Client: Which surface of the target, the Pedobacter nucleotidyltransferase DUF2204, does my nanobody cover?

The target sequence is: MDILLEDHKQLLLSLLANKVDFILIGGYAVIHYGYERTTSDMDIWLMPDNNNKERLIKALNEFGIIEEDLKILNTIDFSEVFVFSIGEQPNKIDFLTKVQGLNYETANAKKIFFPLKDKKVPIIQYHHLLQIKMIAGRTQDKADVEILQKINQFRENKW

The starting nanobody is: QVQLVESGGGVVQTGDSLMLSCTVSGHTSSIRAYGWFRQTPRKQREFVAAITVRSNLMIYGNSVKGRFTVSRDNAKNMVYLRMNSLKPEDTAVYFCAVDLRGSLDNLVLNDADYWGQGTQVTVSS

Predicted complex (target, then binder):
């Protein structure tokens, strides 16, 4: 996937270097599976664990978020449901601990990878991506499901 | 000293959108984060959203995630709360607040350095 914005690439590399437990989802996952469309942000699904929070804070600091701003995350219990964001469009990055209709453990067991430099980025498995988009059910999610299914059917039916 | 004035409150129907504004004046160079809080008659003040000045790190309370968006306009010293898909449970007085130093890691009520007067949002069925 060579459409990643430079800031998004640098964040992913920092997450990997600091051993943050995460799964890439959302629009970049859709693009990975072959629906070439624009996406306005990067969506990171975090393991809901306070040890993972500490690794994430370290990764965000190395990425360039100043320690003073990161103190606001101290009030968040990662074992609970939450969302936070950094940056502005088109460089916005969303972090979340919960995805409706799928738990992290199940998604993590089936995640796949794509290469980025000398690292491998964990990304949501195809059927799990369809599952969470079907449950979310927004206009773009429905469009994503329909187009991804057509692409996958074409690739399997090499007529 | 920092002064905060909220505006944009009102009465709306379930499902509507509303945008609150907070005009910030005074010694703004020391502000590290802006917050939105709300208070209902039944409960203590609830954290809604926050945004940090240097990095635009944005955090949302569980009850509003996915529906509300916090943002800033640096040139105007304004902070905004875009509220979409409003529910009767969102009925509250909404307060803008600032953190200067030493209070950034405490987003609970009573710990912000300065507060606005509040603006009423009422969402009817």
């Amino acid at each position: 996937m060579d459409i990643l914005l430079e800031d998004h690439k640098q964040l992913l590399l920092s997450l990997l270097a600091n051993k943050v437990d995460f799964i890439l989802i959302g629009g970049y996952a859709v693009i990975h599976y072959g629906y070439e469309r624009t996406t306005s942000d990067m969506d990171i699904w975090l393991m809901p664990d306070n040890n993972n929070k500490e690794r994430l804070i370290k990764a965000l600091n190395e990425f360039g978020i100043i320690e003073e701003d990161l103190k606001i995350l101290n009030t968040i219990d990662f074992s609970e449901v939450f969302v936070f964001s950094i940056g502005e469009q088109p460089n916005k990055i969303d972090f979340l601990t919960k995805v409706q209709g799928l738990n992290y453990e199940t998604a993590n067991a089936k995640k796949i990878f794509f290469p980025l430099k000398d690292k491998k980025v964990p990304i949501i498995q195809y059927h799990h991506l369809l599952q969470i988009k079907m449950i979310a059910g927004r206009t773009q999610d429905k469009a994503d499901v329909e187009i991804l299914q057509k692409i996958n059917q074409f690739r399997e039916n090499k007529w | 000293q920092v002064q905060l004035v909220e505006s944009g409150g009102g009465v709306v129907q379930t499902g509507d959108s509303l945008m609150l504004s907070c005009t910030v004046s005074g010694h703004t160079s020391s502000i590290r984060a802006y917050g939105w809080f709300r208070q209902t008659p039944r409960k203590q003040r609830e954290f809604v959203a926050a945004i940090t000045v240097r990095s635009n790190l944005m955090i949302y309370g569980n009850s509003v995630k996915g529906r509300f968006t916090v943002s800033r306009d640096n040139a105007k010293n304004m902070v905004y709360l875009r509220m979409n898909s409003l529910k009767p449970e969102d009925t509250a007085v909404y307060f803008c607040a600032v953190d200067l130093r030493g209070s950034l890691d405490n987003l609970v009520l009573n710990d912000a350095d300065y507060w606005g007067q509040g603006t009423q949002v009422t969402v009817s069925s």

Consultant: It covers a helix bearing E68, D69, K71 and I72, the strand from V83 to I86, and adjoining loops. Numbering is sequential along each chain, with no antibody scheme. All structures and binding outcomes here come from computation rather than measurement.

Client: Each round alters the current lead, initially the starting nanobody. Predict the outcome of L to E at position 100, a CDR3 residue with no steady target contact.

Consultant: Complex formation is predicted to be essentially unaffected, so the lead stays. E100 makes no steady contact either, which probably explains the tolerance.

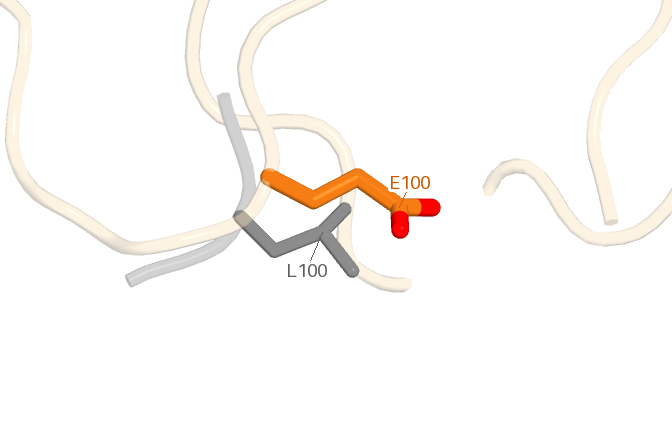
L to E at position 100, with the old side chain gray, the new one orange, and no target residue (blue in these close-ups) near enough to draw. The close-ups each come from a single predicted structure, whose polar contacts are dashed; the description keeps to bonds found in a majority of the models.

Client: Binder L57, in CDR2, rests against target I72, L73 and I86. What does L to W at position 57 do?

Consultant: It greatly weakens predicted binding and is dropped. No reliable pose emerges; the indole may be too bulky for this hydrophobic patch.

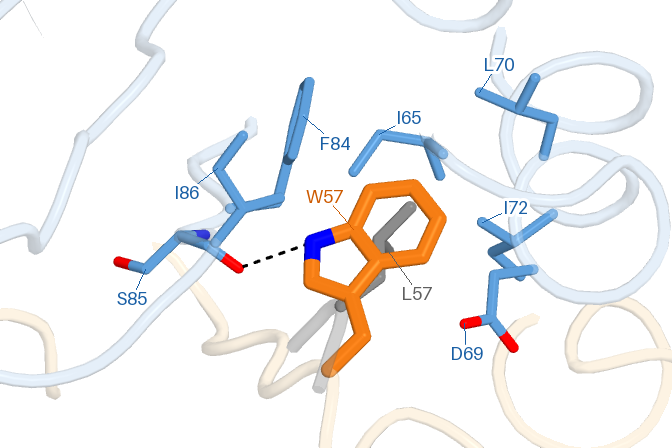
L to W at position 57, with target D69, I72, F84 and I86.

Client: How would L to T at position 57, against that same patch, change the interaction?

Consultant: It would weaken it sharply in the model, so leucine stays. The placement is again uncertain. Threonine is shorter and more polar, and probably covers the patch poorly.

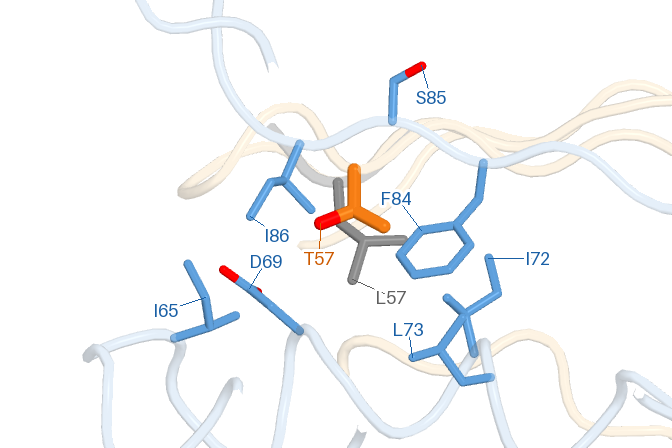
L to T at position 57, with target I72, L73 and I86.

Client: What's the likely effect of T to S at position 52, S to L at position 55 and L to W at position 107? In CDR2, T52 and S55 hydrogen-bond to target D69 and touch target I72 and I65, respectively. In CDR3, L107 grazes target T75.

Consultant: Likely a loss in predicted binding, so none is kept. The pose shifts: L55 moves onto target L73, F84 and S85, S52 only brushes I72, and W107 has no steady partner. Losing the D69 hydrogen bonds may be the cost, though no single substitution can be blamed.

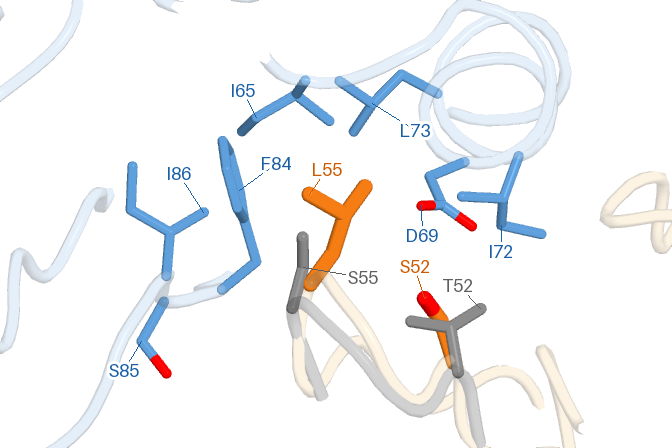
S to L at position 55 and T to S at position 52, with target D69, L73 and F84, the old binder overlaid on the new pose.

Client: With only T to S at position 52, beside target D69 and I72, is the variant tighter or looser?

Consultant: Tighter, by prediction, and it becomes the current lead. S52 keeps the D69 hydrogen bond but leaves I72, while binder N56 gains a backbone bond to target G87. Removing a methyl group may let CDR2 settle differently.

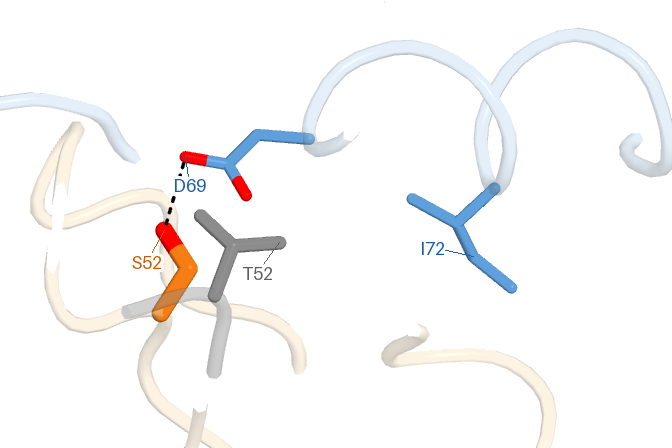
T to S at position 52, with target D69 and I72.

Client: Predict the outcome of G to K at position 102, where CDR3 skims target E68.

Consultant: Complex formation is predicted to be favoured, making this the lead. K102 still only skims E68, but binder S103 now touches E68 and hydrogen-bonds to target D69. Replacing glycine may steady the loop, and positive charge may suit this acidic patch.

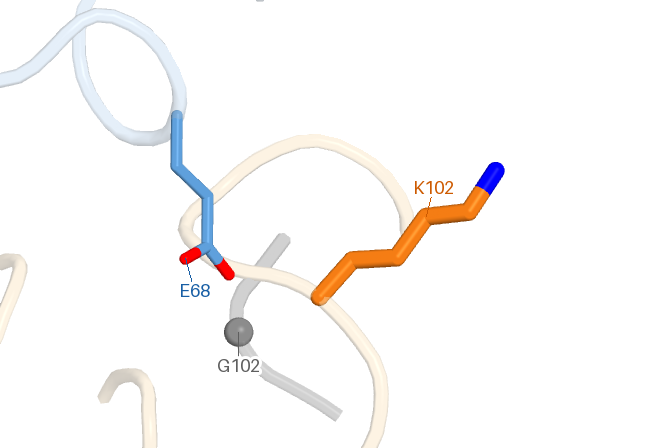
G to K at position 102, with target E68.

Client: What do R to T at position 54, S to T at position 55 and N to K at position 56 do? R54 touches target I66, S55 bonds to I66 and D69, and N56 to G87.

Consultant: They weaken predicted binding severely and are discarded. There is no dependable pose to explain why, though they may disturb the turn's hydrogen bonds.

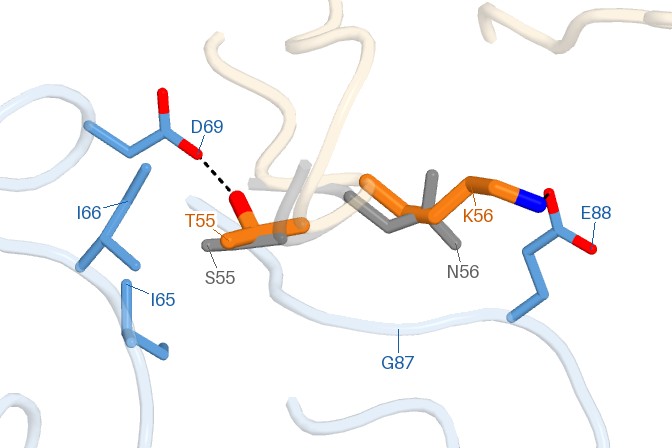
S to T at position 55 and N to K at position 56, with target I66, D69 and G87.

Client: How would reverting S to T at position 52, which bonds to target D69, change things?

Consultant: It would weaken modelled binding greatly, so serine stays. T52 keeps that bond, but binder S55 loses its bond to target I66, and binder N56 its bond to G87. The methyl group seems to unsettle the neighbouring turn.

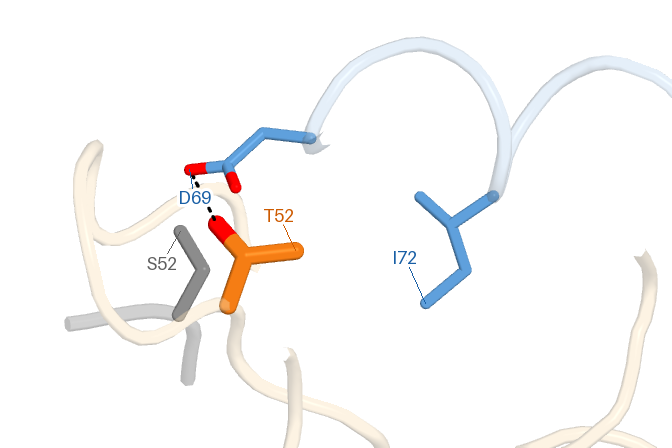
S to T at position 52, with target D69 and I72.

Client: What's the likely effect of S to R at position 52, S to G at position 55 and L to I at position 57? Both serines bond to target D69, and L57 now lies on F84 and I86.

Consultant: Likely a large loss in computed binding, so the lead stands. No trustworthy pose is found. Removing both hydroxyls beside D69 could contribute, as could reshaping position 57.

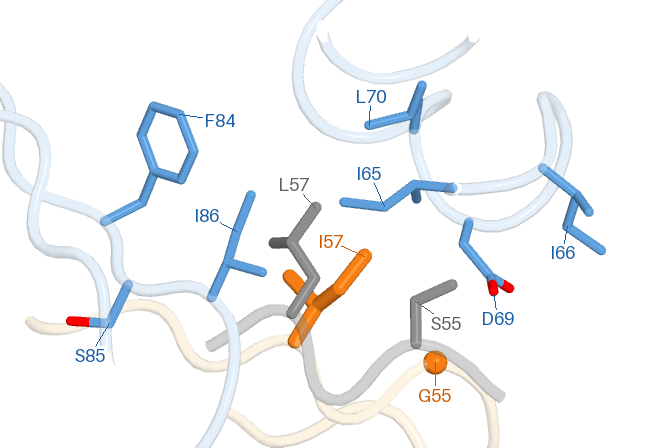
L to I at position 57 and S to G at position 55, with target D69, F84 and I86.

Client: Is S to N at position 55, with D to E at position 105 and L to F at position 109, tighter or looser? S55 bonds to target I66 and D69. In CDR3, D105 grazes target E68, K71 and I72, and L109 has no steady contact.

Consultant: Tighter in the prediction, and all three enter the lead. N55 gives up one bond to D69 but gains a backbone bond to target G87. E105 lies against K71 and I72, and F109 reaches target T75. Longer side chains may extend the interface, but the credit cannot be divided.

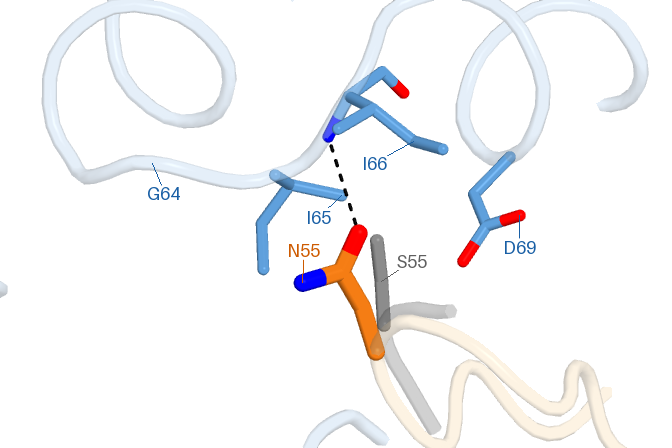
S to N at position 55, with target G64, I65, I66 and D69.

Client: Predict the outcome of L to W at position 57, M to L at position 58 and I to T at position 59. L57 touches target D69, F84 and I86, M58 pairs backbones with S85, and I59 touches I72 and F82.

Consultant: Complex formation is predicted to be strongly disfavoured, and the set is dropped. No clear pose remains. W57 fared badly alone, so it may be sufficient explanation.

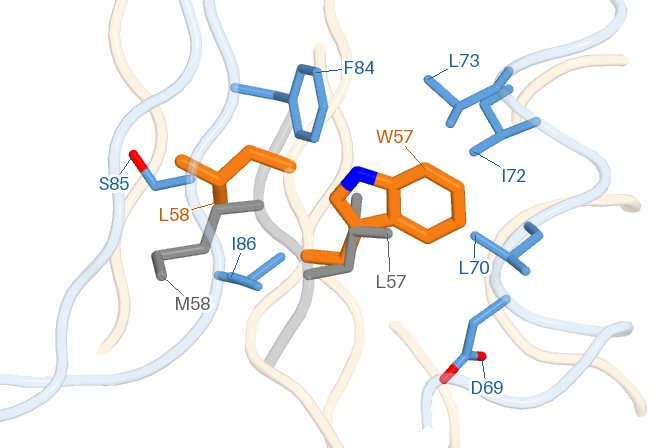
L to W at position 57 and M to L at position 58, with target F84, S85 and I86.

Client: What do N to H at position 55, L to Y at position 104 and F to Y at position 109 do? N55 bonds to target I66, D69 and G87, L104 touches I72, and F109 touches T75.

Consultant: They greatly weaken expected binding, leaving the lead unchanged. The placement is unreliable. Larger side chains might crowd the interface, but the culprit is unknown.

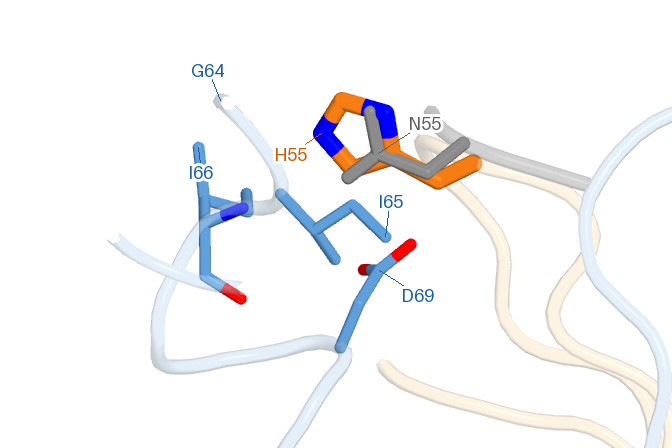
N to H at position 55, with target I65, I66 and D69.

Client: How would L to E at position 57, against target D69, F84 and I86, change the interaction?

Consultant: It would weaken it drastically in the model, so it is dropped. No convincing pose forms, plausibly because a carboxylate suits neither hydrophobic neighbours nor acidic D69.

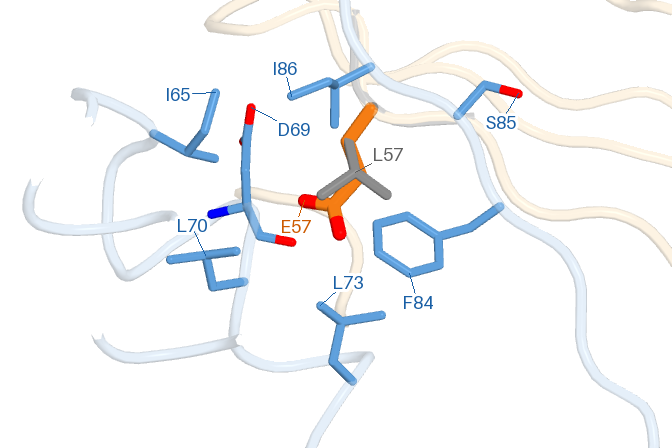
L to E at position 57, with target D69, F84 and I86, the variant overlaid on the earlier pose.

Client: What's the likely effect of N to T at position 55, given its bonds to target I66, D69 and G87?

Consultant: Likely a large predicted loss, so asparagine stays. T55 bonds to D69 but no longer to I66 or G87. Branching next to the backbone may fit this turn poorly.

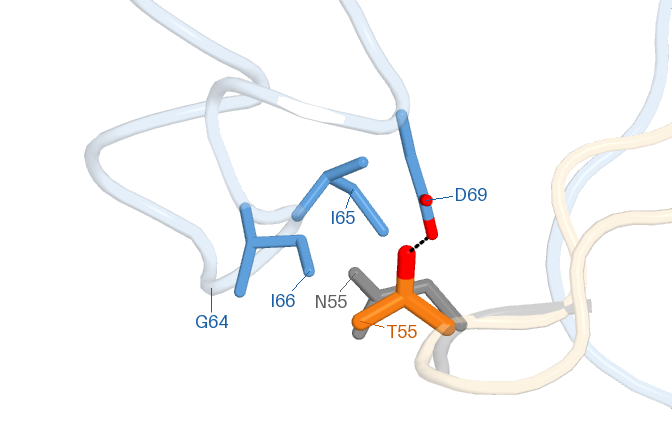
N to T at position 55, with target I65, I66 and D69.

Client: Is L to I at position 57 alone, against target D69, F84 and I86, tighter or looser?

Consultant: Far looser, as modelled, so leucine remains. I57 loses F84, and binder S52 and N55 lose hydrogen bonds to D69, although binder R54 gains a salt bridge there. Even an isomer fares badly, suggesting that shape matters as well as hydrophobicity.

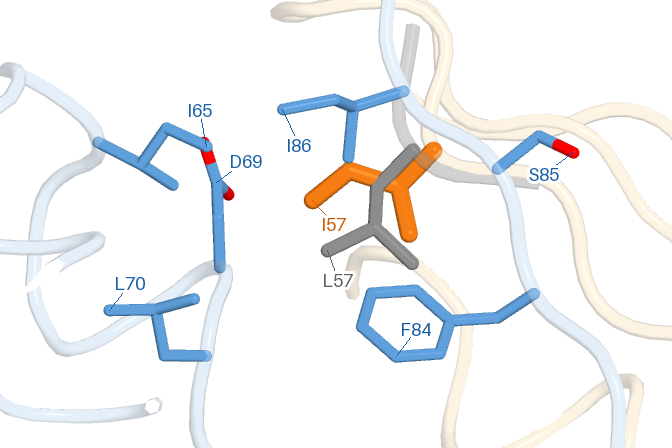
L to I at position 57, with target D69, F84 and I86.

Client: Predict the outcome of N to S at position 56, which pairs backbones with target G87.

Consultant: Complex formation is predicted to be about the same, and the lead keeps N56. S56 preserves the pairing and adds a hydrogen bond to target E88. The backbone probably does most of the work.

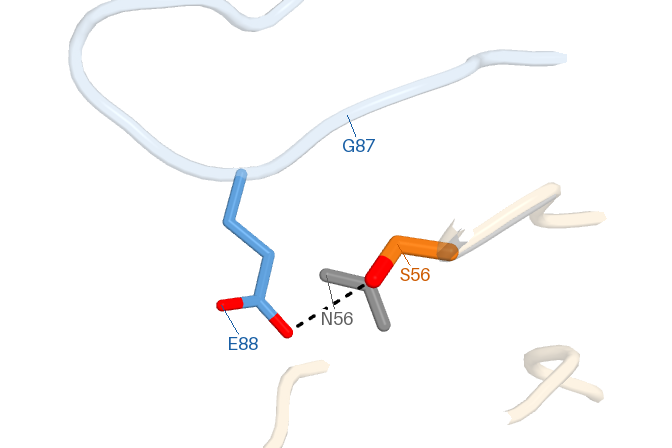
N to S at position 56, with target G87 and E88.

Client: What does E to G at position 105, against target K71 and I72, do?

Consultant: It markedly weakens predicted binding, so glutamate stays. The pose becomes uncertain. Glycine removes the side chain facing the helix and may loosen CDR3.

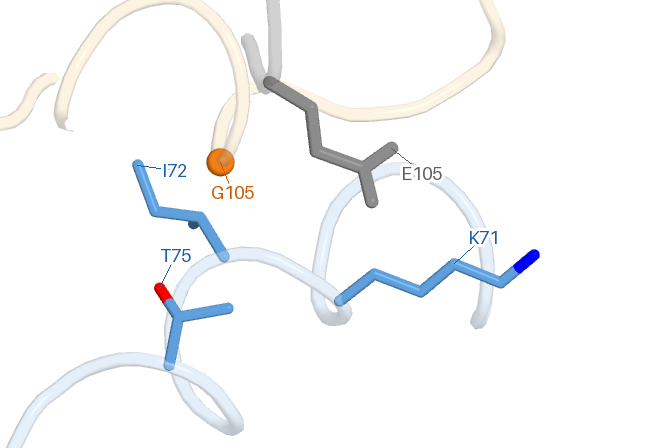
E to G at position 105, with target K71, I72 and T75.

Client: How would N to R at position 55, N to D at position 56 and L to Y at position 57 change things? N55 and N56 bond to target G87, and L57 touches D69, F84 and I86.

Consultant: They would weaken modelled binding greatly and are dropped. No credible pose appears. Bulk at 55 and 57 may be responsible, though the effects cannot be separated.

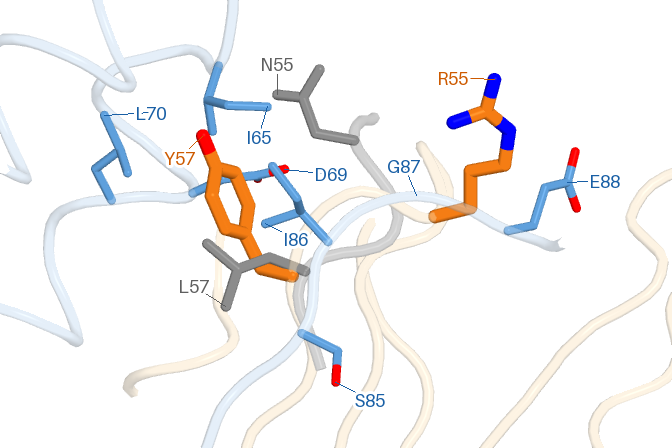
L to Y at position 57 and N to R at position 55, with target D69, I86 and G87, the variant overlaid on the earlier pose.

Client: Which design comes out best?

Consultant: The one carrying S52, N55, K102, E105 and F109. It is predicted to bind far better than the start, with a confidently modelled interface.

Its sequence is: QVQLVESGGGVVQTGDSLMLSCTVSGHTSSIRAYGWFRQTPRKQREFVAAISVRNNLMIYGNSVKGRFTVSRDNAKNMVYLRMNSLKPEDTAVYFCAVDLRKSLENLVFNDADYWGQGTQVTVSS

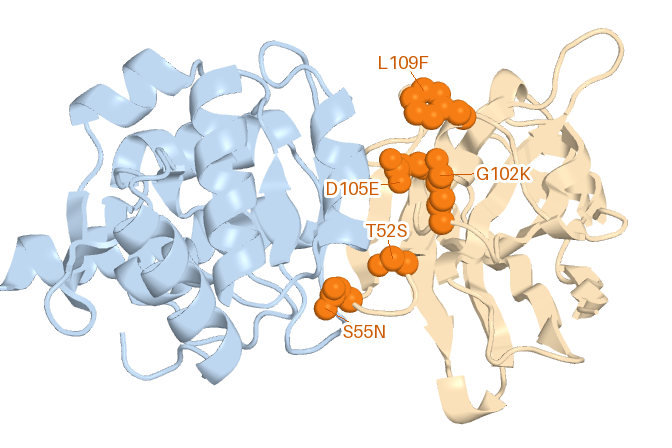
The final complex, with the target pale blue, the binder pale orange and the changed side chains as orange spheres.

Client: What does this target want from a binder?

Consultant: The predictions favour a closely fitted CDR2: serine at 52 bonding to target D69, a small polar residue such as asparagine at 55, and leucine at 57 against target F84 and I86. Binder backbone at 55, 56 and 58 pairs with target G87 and S85, and position 56 accepts asparagine or serine.

Along the target helix, binder R32 forms a salt bridge with E68, and binder S103 bonds to E68 and D69. The models favour lysine over glycine at 102, and glutamate at 105 against target K71 and I72. Binder F109 covers target T75, though its separate worth is unknown. They argue against threonine at 52 or 55, glycine at 105, and every replacement tried for L57, whether larger, smaller, charged or merely branched differently.